Researcher: A lone tryptophan sits on a strand at the site on our target, small ribosomal subunit protein bS6 from the candidate division Zixibacteria.

The target sequence is MKKYETTFVLDSVLDNDSIEKEIKKVSDVITNSGGNIIKSEKWGIKRFAYPIAGKQQGFYTYIVFEGSPKTPQELEKIYKLNEACLRFLTVIHSGEEISAVTEKKPEVTTGAK

The starting design, a helical minibinder, is SSSSSKASLIMSAINELAREAAEEDEDEDEDDDRDVRRVAALMKEAVKDDDAKRELREYLDLLEFMAEAGGSRRVRRLVSAAREVLNQ

Predicted structure:
Amino acid sequence: MKKYETTFVLDSVLDNDSIEKEIKKVSDVITNSGGNIIKSEKWGIKRFAYPIAGKQQGFYTYIVFEGSPKTPQELEKIYKLNEACLRFLTVIHSGEEISAVTEKKPEVTTGAK
Amino acid sequence: SSSSSKASLIMSAINELAREAAEEDEDEDEDDDRDVRRVAALMKEAVKDDDAKRELREYLDLLEFMAEAGGSRRVRRLVSAAREVLNQ
């Protein structure tokens, strides 16, 4: 199993329910392939520097997962078939634990009155 | 289109360079020069095509967001090198 990062950009005309369905579809491909999702973040709407398919902005989602080397290829297939998916990229994660997974340390009360 | 295919192939090659760096456990001192030369070689054909350059810039923006989220300094340097080639 290797760690991967995948980001995909959805057409911002999709409503929130449709966005959630697309995120779930990507997540299901990962888990159905025997992978494990480490982090899933909605980055939200960002404007493009140059129009993509006539669109000026898109909804960005970032997922970190563990999976087989075949999983990125399966994701690429679903991204390419999805007309609402404007851009995508999947890369190998470079080995360090994701520090942005919040390390919840117990907060020590200092005895303020 | 074929422009998208070229940019996608170049980004896959840049991703491969980042993967190699993660596995080698080497000091950063020598890697910077090597990375710049390898990126320039990979992008040599893309800089001749304005559509491919635009596509690659959008993929580099995406990769930069991912490098910031993942904390990878090496990937950020690769992005910077690729942008320098595109701006020639």
């Amino acid at each position: 199993m290797k760690k991967y990062e995948t980001t995909f950009v959805l057409d911002s005309v999709l409503d929130n329910d449709s966005i959630e369905k697309e995120i779930k579809k990507v997540s299901d491909v990962i888990t159905n392939s025997g992978g494990n999702i480490i982090k899933s973040e909605k980055w939200g709407i960002k404007r493009f520097a140059y129009p993509i398919a006539g669109k000026q902005q898109g909804f960005y989602t970032y997922i970190v997962f563990e999976g087989s080397p075949k999983t990125p290829q399966e994701l690429e297939k679903i991204y390419k078939l999805n007309e609402a998916c404007l851009r995508f990229l999947t890369v190998i994660h470079s080995g360090e634990e994701i520090s942005a997974v919040t390390e919840k340390k117990p907060e020590v009360t200092t005895g303020a009155k | 289109s074929s422009s998208s295919s070229k940019a996608s192939l170049i980004m896959s090659a840049i991703n491969e360079l980042a993967r190699e760096a993660a596995e080698e456990d080497e000091d950063e001192d020598e890697d910077d020069d090597r990375d710049v030369r390898r990126v320039a070689a990979l992008m040599k054909e893309a800089v001749k095509d304005d559509d491919a350059k635009r596509e690659l810039r959008e993929y580099l923006d995406l990769l930069e967001f991912m490098a910031e989220a993942g904390g990878s300094r090496r990937v950020r340097r690769l992005v910077s090198a690729a942008r320098e080639v595109l701006n020639q």

How do they meet?

Modeller: Every structure and binding effect here is a computed prediction, not a measurement. The binder's third helix lies across the target's strands, from Trp43 and Tyr62 to Arg87 and Leu89, and reaches the loop holding Tyr50 and Ile52. Its first helix runs beside target residues 89 to 92.

Researcher: In the third helix, binder Leu62 rests on target Thr7, Tyr60, Phe88 and Leu89, and binder Leu63 also touches Leu89. What does Leu62His/Leu63Ile do to binding?

Modeller: It greatly weakens predicted binding, and no reliable pose emerges. A polar histidine may suit this largely nonpolar patch poorly, and isoleucine's branch near the backbone may crowd the helix. Either could be responsible.

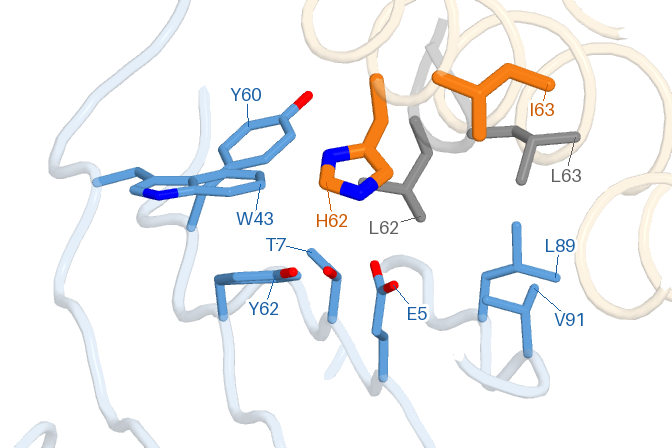
Leu62His/Leu63Ile laid onto the earlier pose near target Thr7, Tyr60 and Leu89, with old side chains gray, new ones orange and target residues blue. Dashes in these pictures mark polar contacts in a single prediction; some don't hold up in repeat predictions, and the text doesn't count them.

Researcher: Binder Met66 reaches target Glu5, Thr6, Thr7, Tyr62 and Leu89, while loop residue Glu23 has no lasting contact. Does Glu23Gln/Met66Leu strengthen or weaken the complex?

Modeller: It is predicted to weaken it severely, leaving no trustworthy pose. Leucine may lack the reach and flexibility that let methionine settle among the strands, though the loop replacement could contribute.

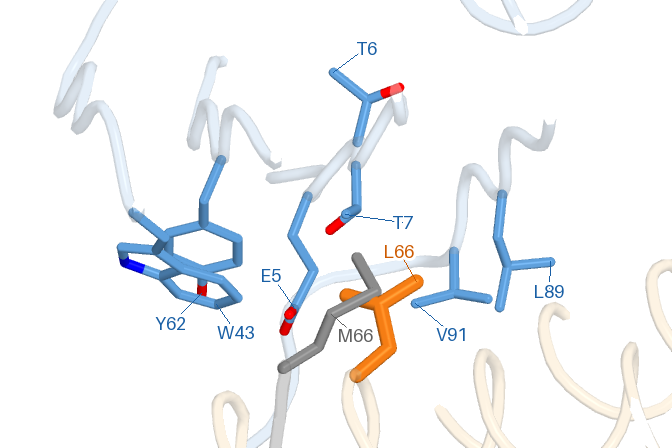
Met66Leu beside target Glu5, Thr7, Tyr62 and Leu89.

Researcher: Arg19, in the binder's first helix, leans on target Ile92. Arg57, in the third, has no regular partner. Is Arg19Leu/Arg57His favourable or unfavourable?

Modeller: Favourable in the prediction, so this becomes the working design. The pose shifts, with Leu19 against target Ile92 and Ser94, and His57 against Tyr50. Leucine plausibly suits the greasy isoleucine, and the two rings can pack together, but the mutant doesn't separate these effects.

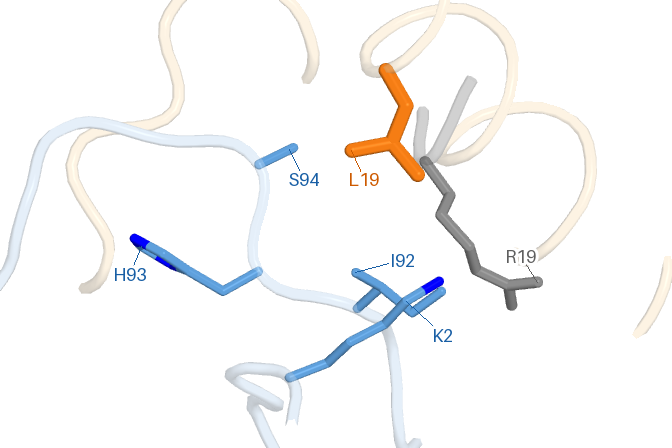
Arg19Leu beside target Ile92, His93 and Ser94.

Researcher: With His57 now touching target Tyr50, is His57Met an improvement over the working design?

Modeller: No, its predicted binding is on par, so we keep histidine. Methionine finds no stable contact, which suggests that the one between His57 and Tyr50 adds little.

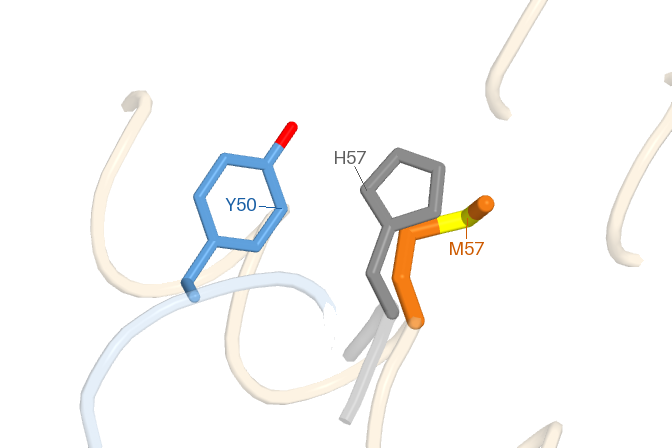
His57Met beside target Tyr50.

Researcher: In the current pose, third-helix Glu58 lies against target Arg87, forming a salt bridge and a backbone hydrogen bond. What does Glu58Ile do?

Modeller: It strengthens predicted binding greatly and joins the working design. Ile58 nestles against target Ile52, and binder Glu55 regains the salt bridge to Arg87 that it has in the starting design. The likely benefit is that Ile52 gets a hydrophobic partner while the arginine still has an acid to pair with.

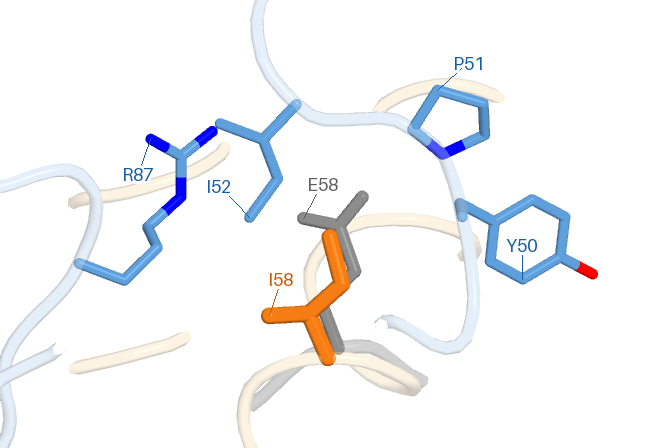
Glu58Ile among target Tyr50, Pro51, Ile52 and Arg87.

Researcher: Back in the first helix, Leu19 covers target Ile92 and Ser94. Does Leu19Met strengthen or weaken the complex?

Modeller: Neither, by the prediction, and leucine stays. Methionine meets the same residues, so this spot seems to accept either sizeable nonpolar side chain.

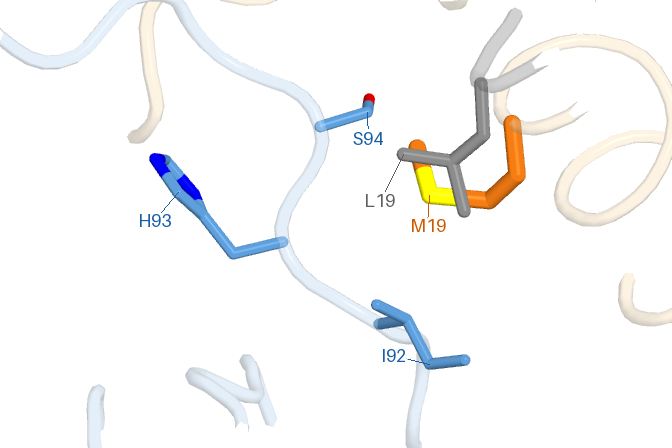
Leu19Met beside target Ile92, His93 and Ser94.

Researcher: Binder Glu55 holds the salt bridge to target Arg87. Is Glu55Ser favourable or unfavourable?

Modeller: Unfavourable: predicted binding is plainly weaker. Serine keeps no consistent contact and the pose moves. Being short and uncharged, it presumably cannot stand in for the carboxylate, so we retain Glu55.

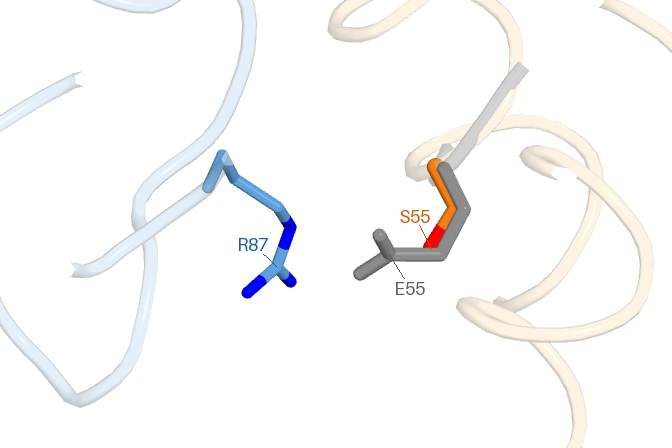
Glu55Ser beside target Arg87.

Researcher: Third-helix Phe65 sits against target Trp43, Lys46 and Tyr60, next to Met66 and its patch around Thr7. Is Phe65Leu/Met66Val an improvement?

Modeller: No, it is predicted to be a large step backward. Leu65 keeps the same partners, but Val66 reaches only Glu5 and Leu89. The pose shifts, and although binder Leu62 picks up target Phe88, Met11 and Asn15 in the first helix lose their hold. Valine looks too short, though losing the aromatic ring at 65 may also count.

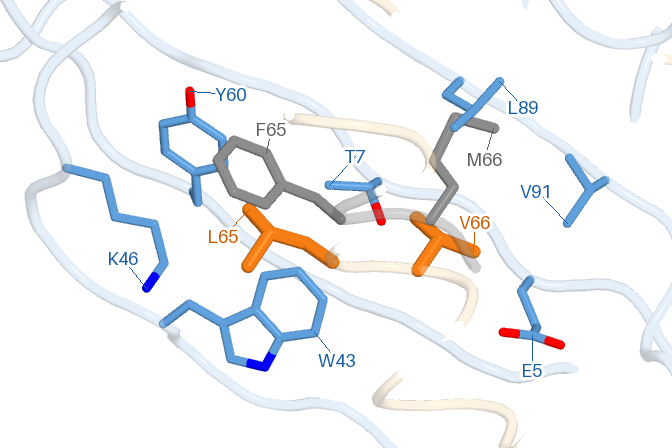
Phe65Leu/Met66Val, with the old binder laid onto the new pose, near target Glu5, Trp43, Tyr60 and Leu89.

Researcher: Beyond Met66, binder loop residue Gly71 just grazes target Gly95 and Glu96. What does Met66Tyr/Gly71Leu do?

Modeller: It sharply weakens predicted binding, with no dependable pose. A rigid tyrosine may not fit where methionine bends into place, and leucine may hinder the turn that glycine allows after the helix. The two effects can't be told apart.

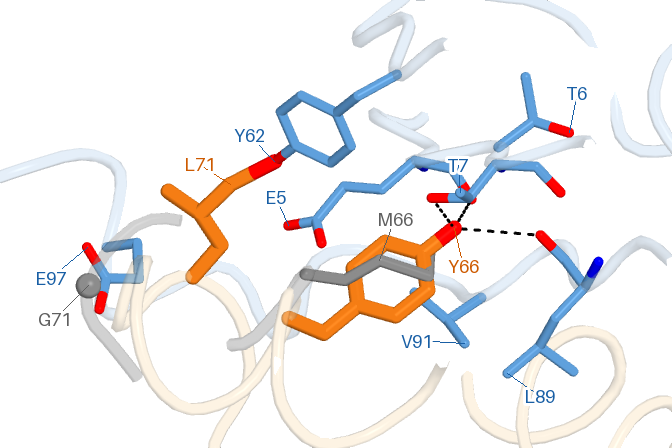
Met66Tyr/Gly71Leu near target Thr7, Tyr62, Leu89 and Glu97.

Researcher: Asp29 and Asp33, in the binder's second helix, make no sustained contact with the target. Does Asp29Glu/Asp33Arg strengthen or weaken the complex?

Modeller: It is predicted to strengthen it, and both replacements enter the working design. Neither new residue engages the target, though binder Ile58 now also meets target Tyr50. The contacts offer little explanation. Glutamate and arginine generally favour helices more than aspartate does, and could pair a turn apart, so they may steady this very acidic stretch.

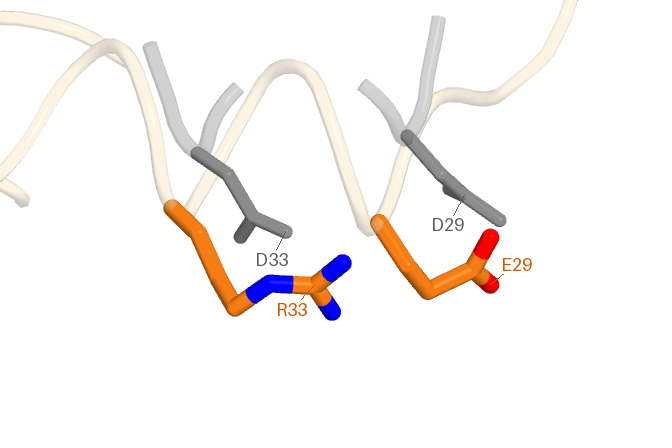
Asp29Glu/Asp33Arg, with the old binder laid onto the new pose and no target residue near enough to draw.

Researcher: Glu20, in the loop after the binder's first helix, also lacks a steady partner on the target. Is Glu20Ala favourable or unfavourable?

Modeller: Strongly unfavourable, as modelled. Ala20 has no partner either, yet the pose changes. Binder Ile14 takes over target Leu89 from Met11, and Asn15 loses both Val91 and its hydrogen bond, which in the working design goes to the Ile92 backbone. Glu20 may help position the first helix, but its contacts don't show how.

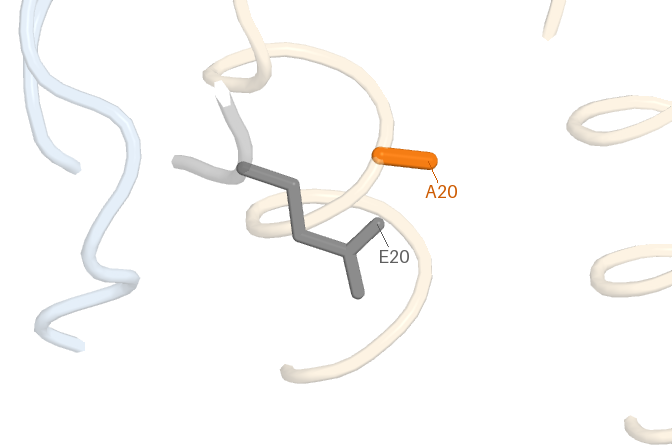
Glu20Ala, with the old binder laid onto the new pose and no target residue close enough to show.

Researcher: Arg83, in the binder's fourth helix, has no regular target contact either. Is Glu20Ala/Arg83Glu an improvement over the working design?

Modeller: No, the prediction is again far worse. Glu83 stays clear of the target and Ala20 only brushes Ile92. In the shifted pose, binder Ala18 forms a backbone hydrogen bond with Ile92, and Leu19 meets target Tyr4 and Pro72, but the Met11 and Asn15 contacts vanish as before. Glu20Ala alone is enough to account for that loss.

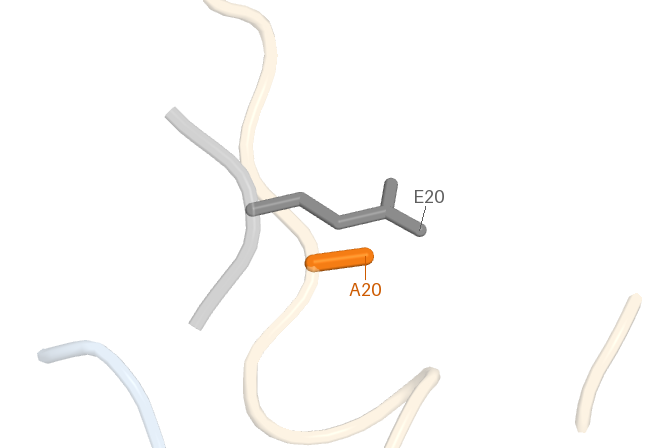
Glu20Ala in the double mutant, with the old binder laid onto the new pose and no target residue in range.

Researcher: First-helix Met11 lies on target Leu89, and third-helix Asp61 scarcely reaches target Ala49. What does Met11Tyr/Asp61Val do?

Modeller: Predicted binding falls steeply, and no convincing pose remains. Tyrosine may be too bulky beside Leu89, where the binder's two helices converge, or valine may unsettle the third helix.

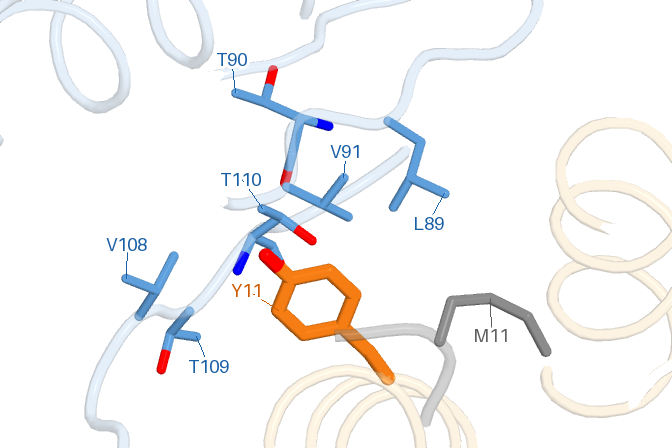
Met11Tyr laid onto the earlier pose near target Leu89, Thr90 and Val91.

Researcher: Neither Ser5, early in the binder's first helix, nor loop residue Glu23 keeps a target contact. Does Ser5Ala/Glu23Lys strengthen or weaken the complex?

Modeller: It weakens the modelled complex considerably. The new side chains stay off the target, but the pose shifts: binder Asn15 loses Val91 and the Ile92 backbone, and Leu19 leaves Ser94. The charge reversal might disturb the loop, though the contacts don't identify a cause.

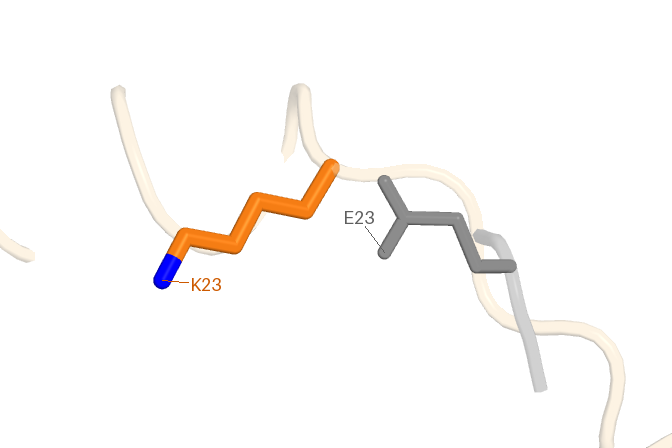
Glu23Lys, with the old binder laid onto the new pose and no target residue nearby to draw.

Researcher: Binder Asn15 touches target Val91 and hydrogen-bonds to the Ile92 backbone, while Ser5 has no partner. Is Ser5Lys/Asn15Phe favourable or unfavourable?

Modeller: The prediction is very unfavourable. Phe15 spreads over Val91, Ile92 and Ser94, but its ring cannot supply that hydrogen bond. Lys5 also comes near target Lys80. The lost bond, repulsion between the lysines, or both may outweigh the added packing.

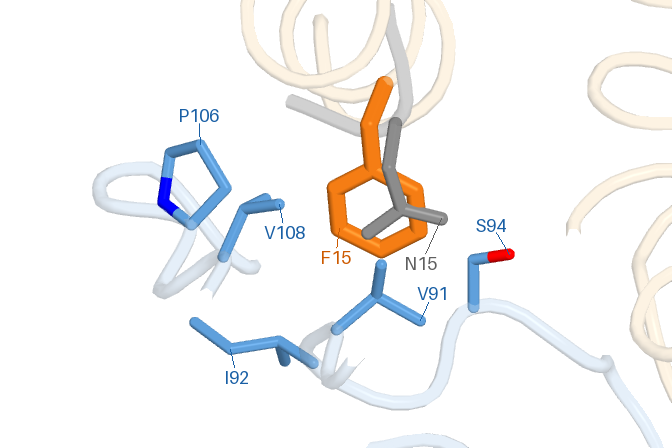
Asn15Phe beside target Val91, Ile92 and Ser94.

Researcher: Ala69, late in the binder's third helix, tucks against target Trp43 and Tyr62, while Glu23 has no target partner. Is Glu23Met/Ala69Glu an improvement?

Modeller: No, it is a big predicted step backward. Glu69 keeps the aromatic neighbours and forms a salt bridge with target Lys39, but also approaches target Glu41. Binder Met66 gains Val91, Ile58 loses Tyr50, and Met23 finds no partner. A charge beside those rings and another acid may be costly. However, every mutant that replaces Glu23 fares badly, so Glu69 can't take all the blame.

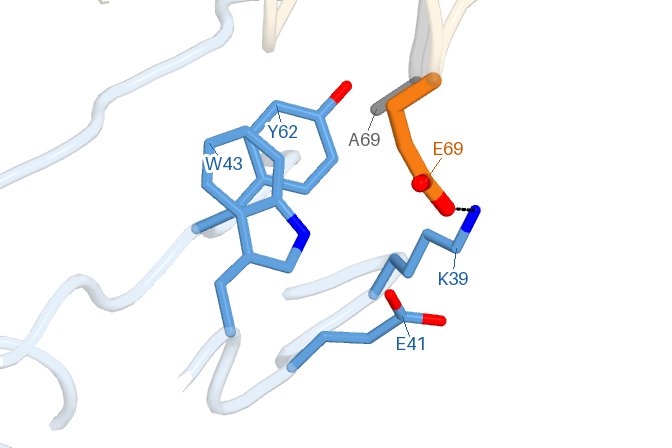
Ala69Glu among target Lys39, Glu41, Trp43 and Tyr62.

Researcher: Binder Leu19 meets target Ile92 and Ser94, and Leu62 now rests on Thr7, Tyr60 and Leu89. What does Leu19Ala/Leu62Phe do?

Modeller: It greatly weakens predicted binding and gives no credible pose. Alanine probably leaves Ile92 less covered, while phenylalanine may overfill the space at 62. Neither is tested alone.

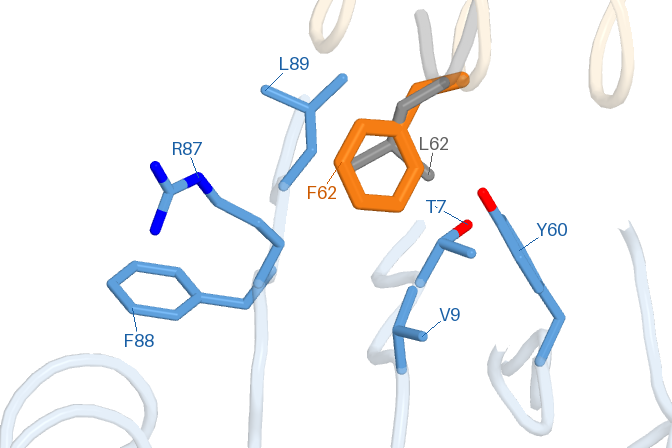
Leu62Phe near target Thr7, Tyr60, Phe88 and Leu89.

Researcher: Which design comes out best overall?

Modeller: The one carrying Arg19Leu/Asp29Glu/Asp33Arg/Arg57His/Glu58Ile. Its predicted binding is far better than the starting design's, and its interface is modelled with confidence.

Its sequence is SSSSSKASLIMSAINELALEAAEEDEDEEEDDRRDVRRVAALMKEAVKDDDAKRELHIYLDLLEFMAEAGGSRRVRRLVSAAREVLNQ

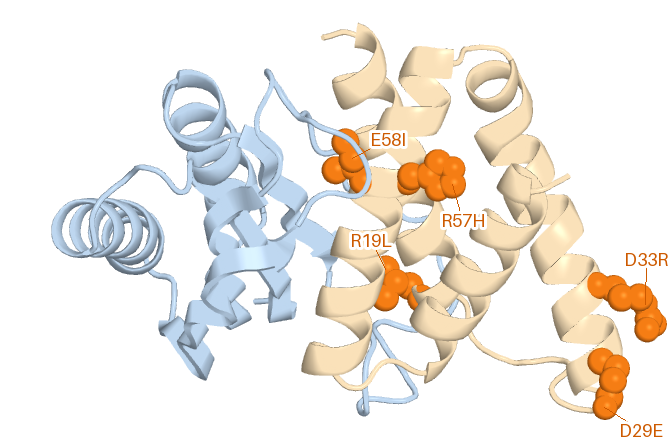
The final complex, with the target pale blue, the binder pale orange and side chains that differ from the start as orange spheres.

Researcher: So what does this target want from a binder?

Modeller: The predictions favour a largely nonpolar third-helix face across the strands: binder Leu62, Leu63 and Met66 around target Leu89 and Thr7, with Phe65 and a small Ala69 by Trp43. Shape seems to matter as well as greasiness, although those positions are only tested in double mutants. The clearest single lessons are a hydrophobic residue at binder position 58, facing target Ile52 and Tyr50, and an acid at 55 for Arg87. Position 57 takes histidine or methionine about equally well.

On the first helix, they favour Met11 on target Leu89, Asn15 hydrogen-bonding to the strand backbone, and leucine or methionine at 19 over Ile92. Away from the interface, they favour Glu29 with Arg33, keeping Glu20 and, less certainly, keeping Glu23. The likely things to avoid are reshaping the side chains at 62 and 66, placing like charges near target Glu41 or Lys80, and assuming that a residue with no target contact is free to change.